The starting design is a 71-residue minibinder that lays two helices and the loop between them against glutaredoxin 2 from Pseudomonadota.

Target sequence: MKLYVYDHCPFCVRSRMIFGLKDVACEIVTLPNDDEATPTRLIGKKMLPVLVTESNEAIGESLDIVNYIDATYGSPMLTGSENSAIEGWMDDASTRIYQLAVPRWASSDFEEFRQAPARQYFTAKKEAVFGPFPSLLEQTDSLVAEMNEKLAALETLISVTKRDGETLSLTDIRLFPLLRSLSIVKGMHWPPRVDAWRREIALRSQVNLNDDIAI

Starting binder sequence: IHWKRVTSPADAEALKEIIKPLLREARRHGGENGDVENDPAELLRRTERLLDKGQYDLANAVFERVLELLQ

On the binder's first helix, R24, R27 and R28 form salt bridges with the target's acidic E82, E87 and D91. The loop, through G30, E32 and G34, hydrogen-bonds backbone to backbone with target S62, L48 and K46. The second helix rests against target Y98, V129 and F130. All structures and binding outcomes here are computational estimates, and none has been measured.

## Mutant 1: L23->M

Binder L23, on the first helix, only grazes target T95. Methionine here is predicted to be severely damaging, so the starting design remains the incumbent. The mutant cannot be placed reliably on the target, and so slight an original contact does not explain why.

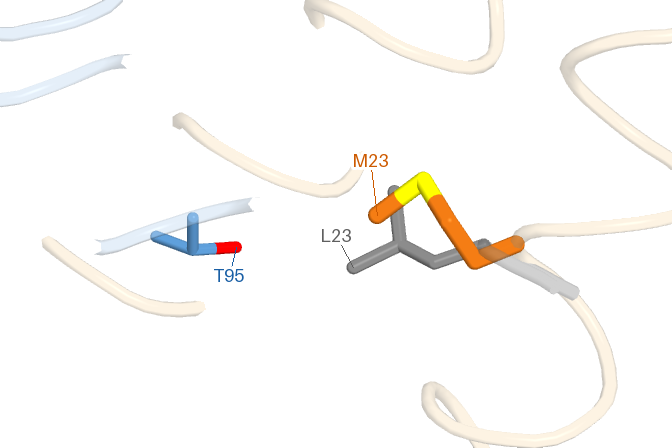
L23->M overlaid on the incumbent's pose near target T95, with the old side chain gray, the new one orange and target residues blue. The close-ups each come from a single predicted structure, whose polar contacts are dashed; the text follows the consensus of the predictions, so the two can differ.

## Mutant 2: G30->R

In the binder's loop, G30 uses its backbone to hydrogen-bond with target E61 and S62. Arginine is predicted to diminish binding sharply and is dropped. No dependable bound arrangement emerges, perhaps because a long side chain cannot fit where the backbones approach so closely.

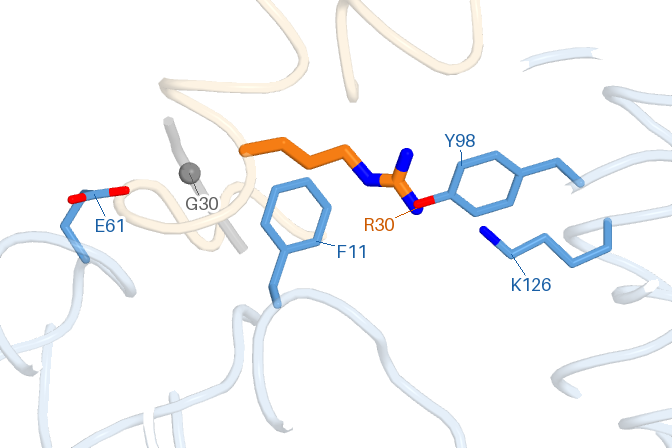
G30->R overlaid on the incumbent's pose, with target F11, E61, Y98 and K126.

## Mutant 3: R49->I

R49, on the binder's second helix, hydrogen-bonds to the backbone of target V129 and lies against F130 and G131. Isoleucine is predicted to boost binding greatly, and this mutant becomes the incumbent. I49 contacts target T95 and F130, while binder R45 gains hydrogen bonds to target S94 and T95, and binder E48 also meets T95. A compact hydrophobic side chain probably suits the aromatic ring and lets the helix settle.

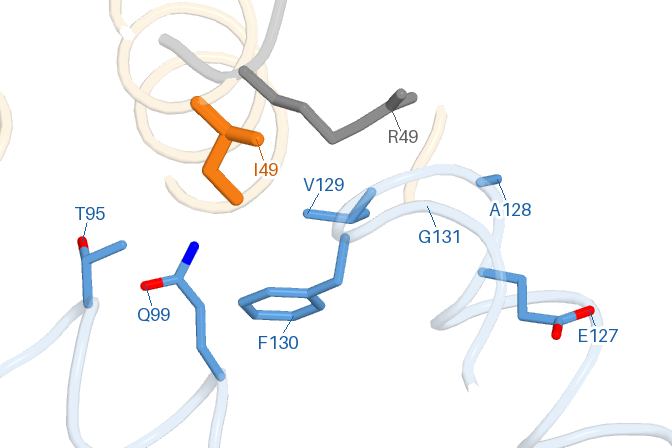
R49->I among target T95, Q99, V129, F130 and G131.

## Mutant 4: I49->Q

Glutamine replaces the binder's new isoleucine, which sits against target T95 and F130. The mutation is predicted to be highly damaging, and I49 stays. Q49 still touches F130 and hydrogen-bonds to its backbone, but the helix loses its contacts with target S94 and T95. This site appears to value nonpolar packing over an added hydrogen bond.

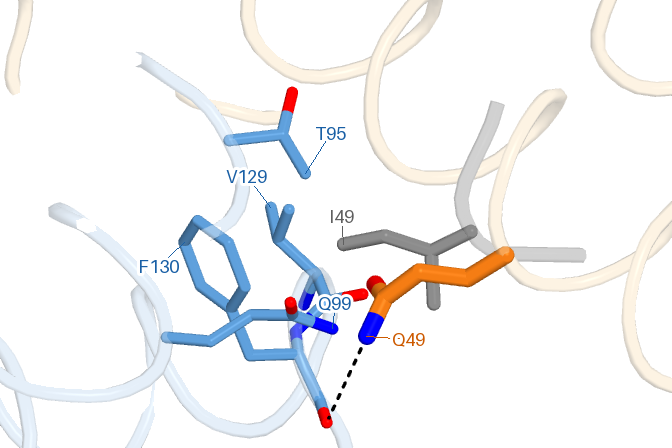
I49->Q with target T95, Q99, V129 and F130.

## Mutant 5: E32->W

The binder's loop residue E32 lies against target Y6 and C9, hydrogen-bonds to H8 and pairs backbones with L48. Tryptophan is predicted to diminish binding drastically and is not kept. The model finds no trustworthy placement, plausibly because the bulky ring neither fits this site nor supplies glutamate's polar contacts.

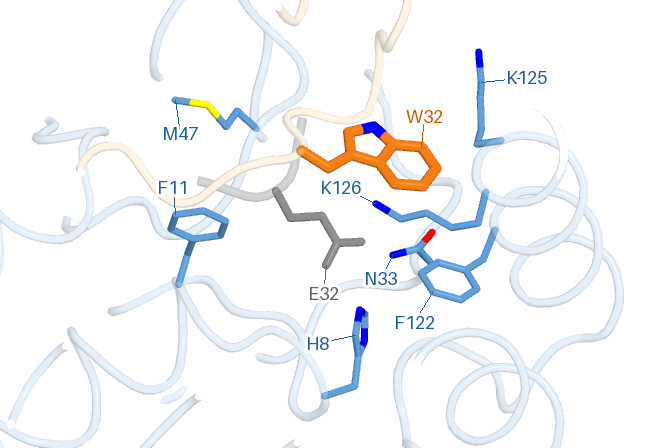
E32->W overlaid on the incumbent's pose, with target H8, F11, N33, M47 and K126.

## Mutant 6: R27->M

On the binder's first helix, R27 forms a salt bridge with target D91, touches S94 and hydrogen-bonds through its backbone to R14. Methionine is predicted to be advantageous and is carried forward with I49. M27 keeps the backbone bond and nestles against target F11 and Y98, while binder K20 gains a salt bridge with target D92. Covering those aromatic rings with a flexible nonpolar chain likely outweighs the lost charge pair.

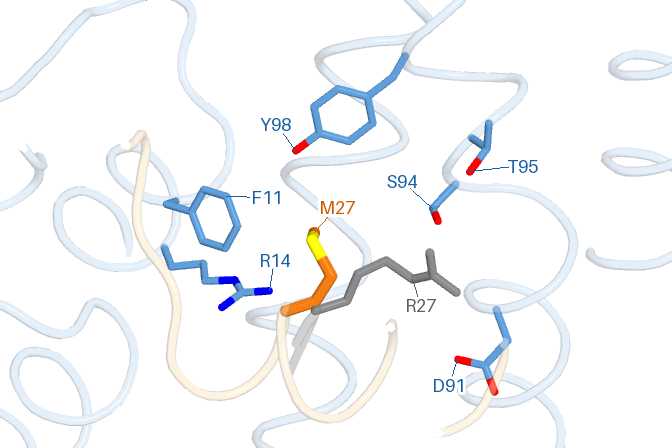
R27->M with target F11, R14, D91, S94 and Y98.

## Mutant 7: R45->M

Binder R45, on the second helix, hydrogen-bonds to target S94 and T95 and lies along Y98 and F130. Methionine is predicted to boost binding, so the incumbent now carries M27, M45 and I49. M45 gives up the hydrogen bonds and contacts target T95, Y98 and F130. It probably covers this aromatic patch without the cost of partly burying a charge.

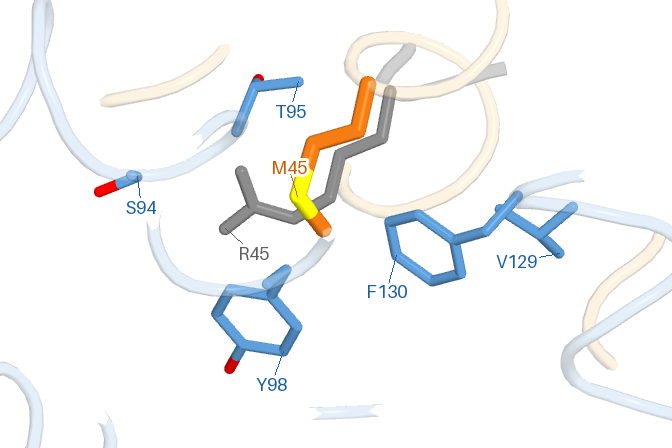
R45->M beside target S94, T95, Y98 and F130.

## Mutant 8: G30->F

Phenylalanine replaces binder G30, whose backbone hydrogen-bonds to target S62. This is predicted to be damaging, and the incumbent stands. F30 merely brushes target F11, R14, M47 and S62, without glycine's hydrogen bonds, suggesting that the ring holds the loop away from the surface.

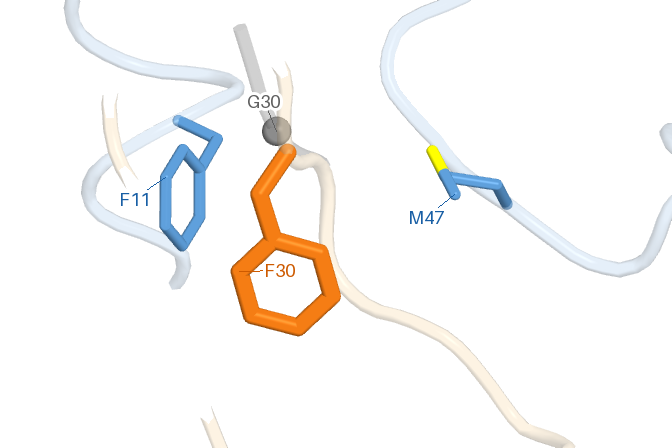
G30->F near target F11 and M47.

## Mutant 9: E42->G

On the binder's second helix, E42 forms a salt bridge with target K126 and leans on V129. Glycine is predicted to be tolerated, with no clear change, so E42 stays. G42 has only a faint contact with V129, which implies that the salt bridge contributes little overall.

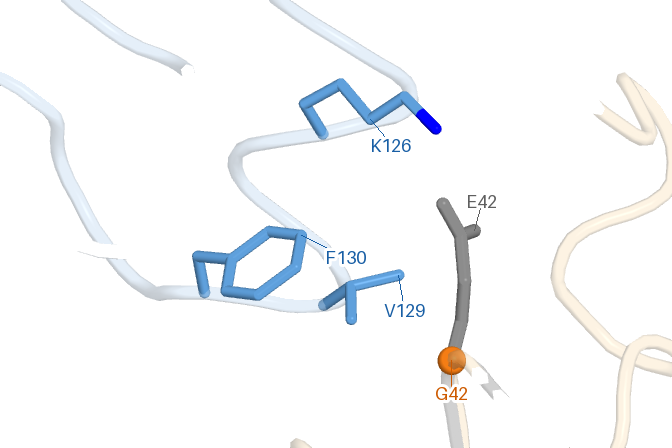
E42->G with target K126, V129 and F130.

## Mutant 10: E32->H

In the incumbent, binder E32 touches target Y6 and C9, hydrogen-bonds to target H8 and N33, and pairs backbones with L48. Histidine is predicted to diminish binding and is set aside. H32 keeps the C9 and L48 contacts but loses the rest. Its ring apparently cannot reproduce the reach and hydrogen bonding of the carboxylate.

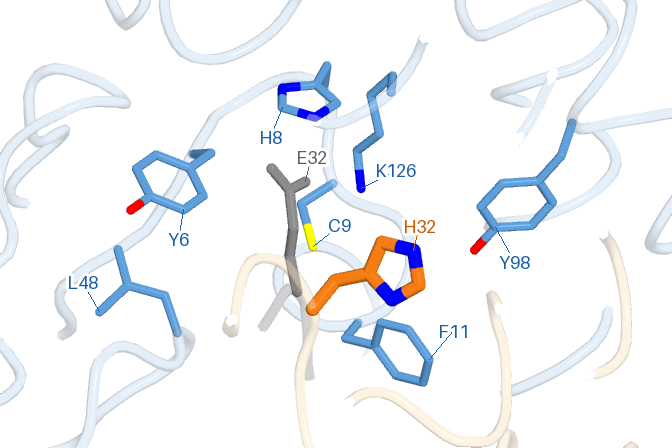
E32->H among target Y6, H8, C9 and L48.

## Mutant 11: R46->Q

Binder R46, on the second helix, rests against target V129. A change to glutamine is predicted to be neutral, leaving the incumbent in place. Q46 keeps that contact and adds a hydrogen bond to the backbone of target A128, which may do little more than replace a bond to water.

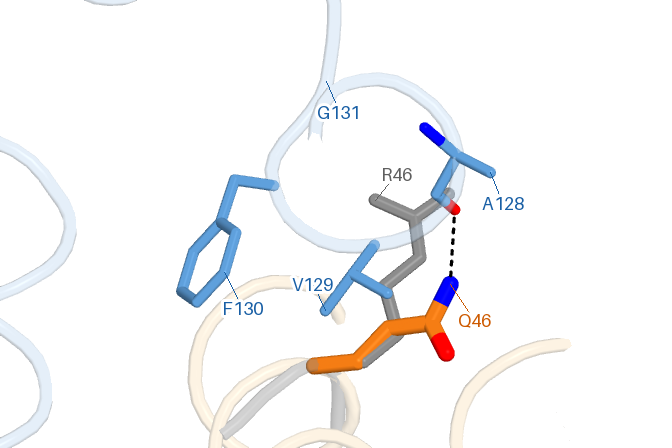
R46->Q beside target A128, V129, F130 and G131.

## Mutant 12: N33->H

The binder's own N33, in the loop, lies against target M47. Histidine is predicted to be damaging and is not adopted. H33 still meets M47 and gains a backbone hydrogen bond to target K125, and binder E32 gains salt bridges with target K125 and K126. However, binder G30, E32 and G34 each give up hydrogen bonding, so the loop may shift into a poorer fit.

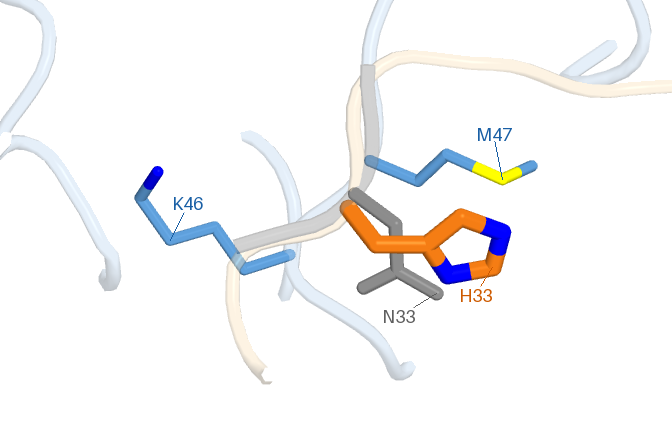
Binder N33->H with target K46 and M47.

## Mutant 13: G30->S

Serine adds a small side chain at binder G30, where the loop bonds to target S62. The mutation is predicted to be tolerated without clear gain, and glycine remains. S30 loses the backbone-to-backbone pairing but keeps another backbone hydrogen bond to S62 and touches target F11. The site seems to have room for a small residue.

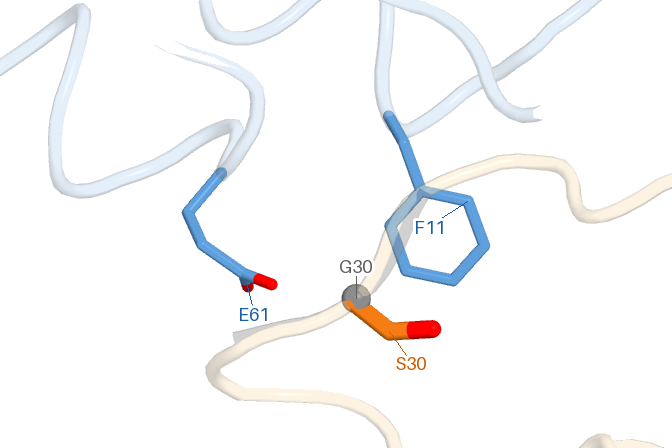
G30->S near target F11 and E61.

## Mutant 14: I49->S

Binder I49 now contacts target T95, Q99 and F130. Shrinking it to serine is predicted to diminish binding, so isoleucine is retained. S49 scarcely reaches Q99 and F130. As with arginine and glutamine, a polar side chain seems a poor substitute for hydrophobic bulk here.

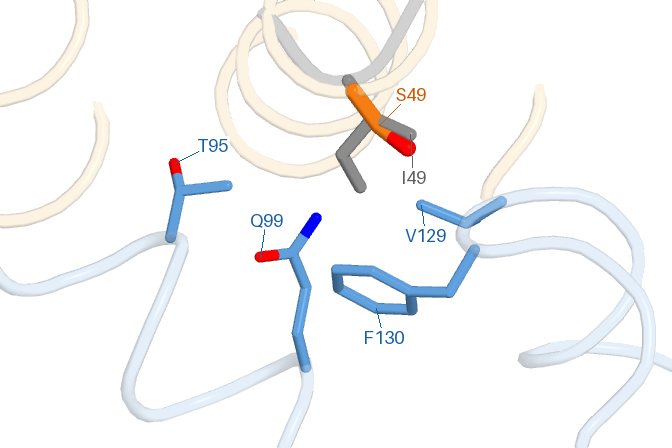
I49->S with target T95, Q99, V129 and F130.

## Mutant 15: G34->W

G34, in the binder's loop, makes backbone hydrogen bonds with target K46 and K125. Tryptophan is predicted to be damaging, and the incumbent holds. W34 keeps the K46 bond, hydrogen-bonds to target Y6 and presses against Y6, K46 and Y121. Yet the K125 bond disappears, as do binder E32's bonds to target H8 and N33. The ring probably gains its contacts at its neighbor's expense.

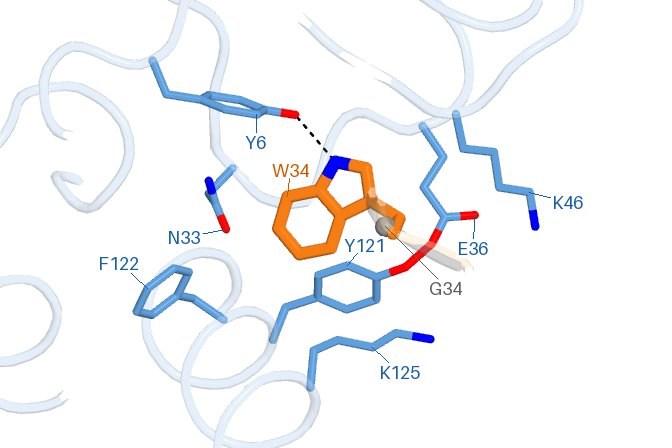
G34->W among target Y6, N33, K46, Y121 and K125.

## Mutant 16: G30->Y

Tyrosine takes the place of binder G30 at its backbone contact with target S62. It is predicted to diminish binding and is discarded. Y30 only skims target F11, R14, M47, E61 and S62. Like phenylalanine, it is likely too large to let the loop seat closely.

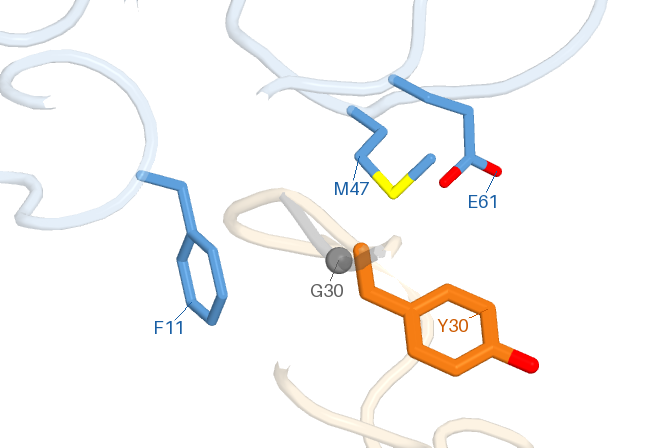
G30->Y near target F11, M47 and E61.

## Mutant 17: E32->L

Leucine removes the charge from binder E32, which contacts target Y6, H8, C9, N33 and L48. The mutation is predicted to be damaging, and glutamate stays. L32 lies against target F11 and Y98 instead, and the loop loses its backbone bonds to target K46, L48 and S62. The nonpolar side chain may draw the loop out of position.

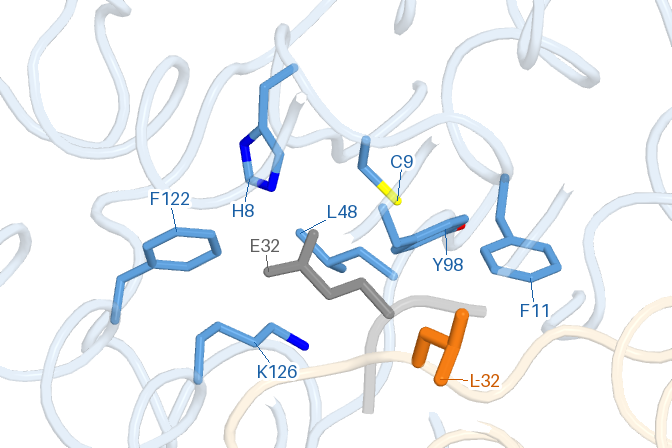
E32->L with target H8, C9, F11, L48 and Y98.

## Mutant 18: E42->A

Alanine shortens binder E42, which pairs with target K126 and touches V129. This is predicted to be tolerated, with binding about the same, and the incumbent is kept. A42 retains the V129 contact without the salt bridge, again suggesting that the charge pair is dispensable.

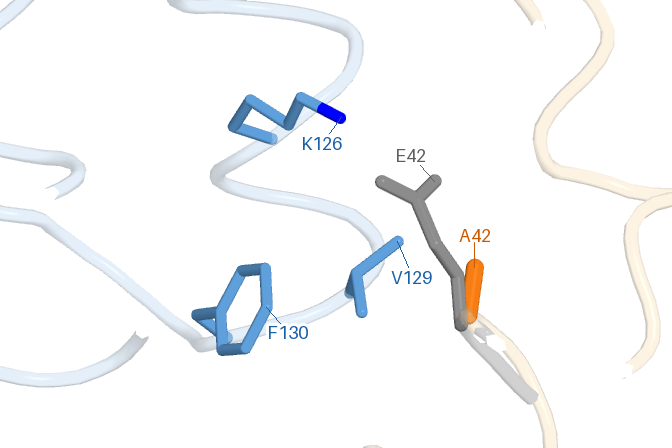
E42->A beside target K126, V129 and F130.

## The final design and what the target favors

The best design overall is mutant 7, which combines R27->M, R45->M and R49->I. Together these mutations are predicted to boost binding greatly over the start, and the interface is modelled with confidence.

Final binder sequence: IHWKRVTSPADAEALKEIIKPLLREAMRHGGENGDVENDPAELLMRTEILLDKGQYDLANAVFERVLELLQ

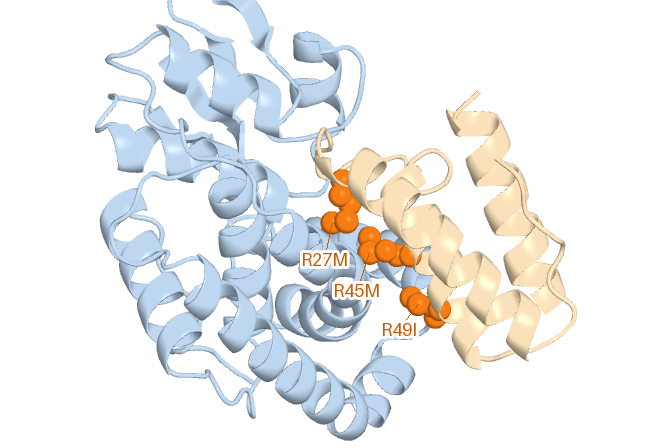
The final complex, with the target pale blue, the binder pale orange and the changed side chains M27, M45 and I49 as orange spheres.

The predictions favor hydrophobic side chains over the target surface formed by F11, T95, Y98 and F130. Methionine at binder positions 27 and 45 and isoleucine at 49 each outperform arginine, even at the price of hydrogen bonds or a salt bridge. Position 49 shows the largest gain and disfavors glutamine and serine too. Around this patch, binder K20, R24, R28, E48 and D52 form modelled salt bridges, though no mutant tests them directly.

In the binder's loop, the predictions favor a close polar fit: glycine or serine at 30, glutamate at 32, asparagine at 33 and glycine at 34, with backbone bonds to target S62, L48 and K46. Binder position 42 accepts glycine or alanine, and 46 accepts glutamine. The changes to avoid are bulky residues at 30 or 34, tryptophan, histidine or leucine at 32, histidine at 33 and, for reasons the contacts leave open, methionine in place of L23.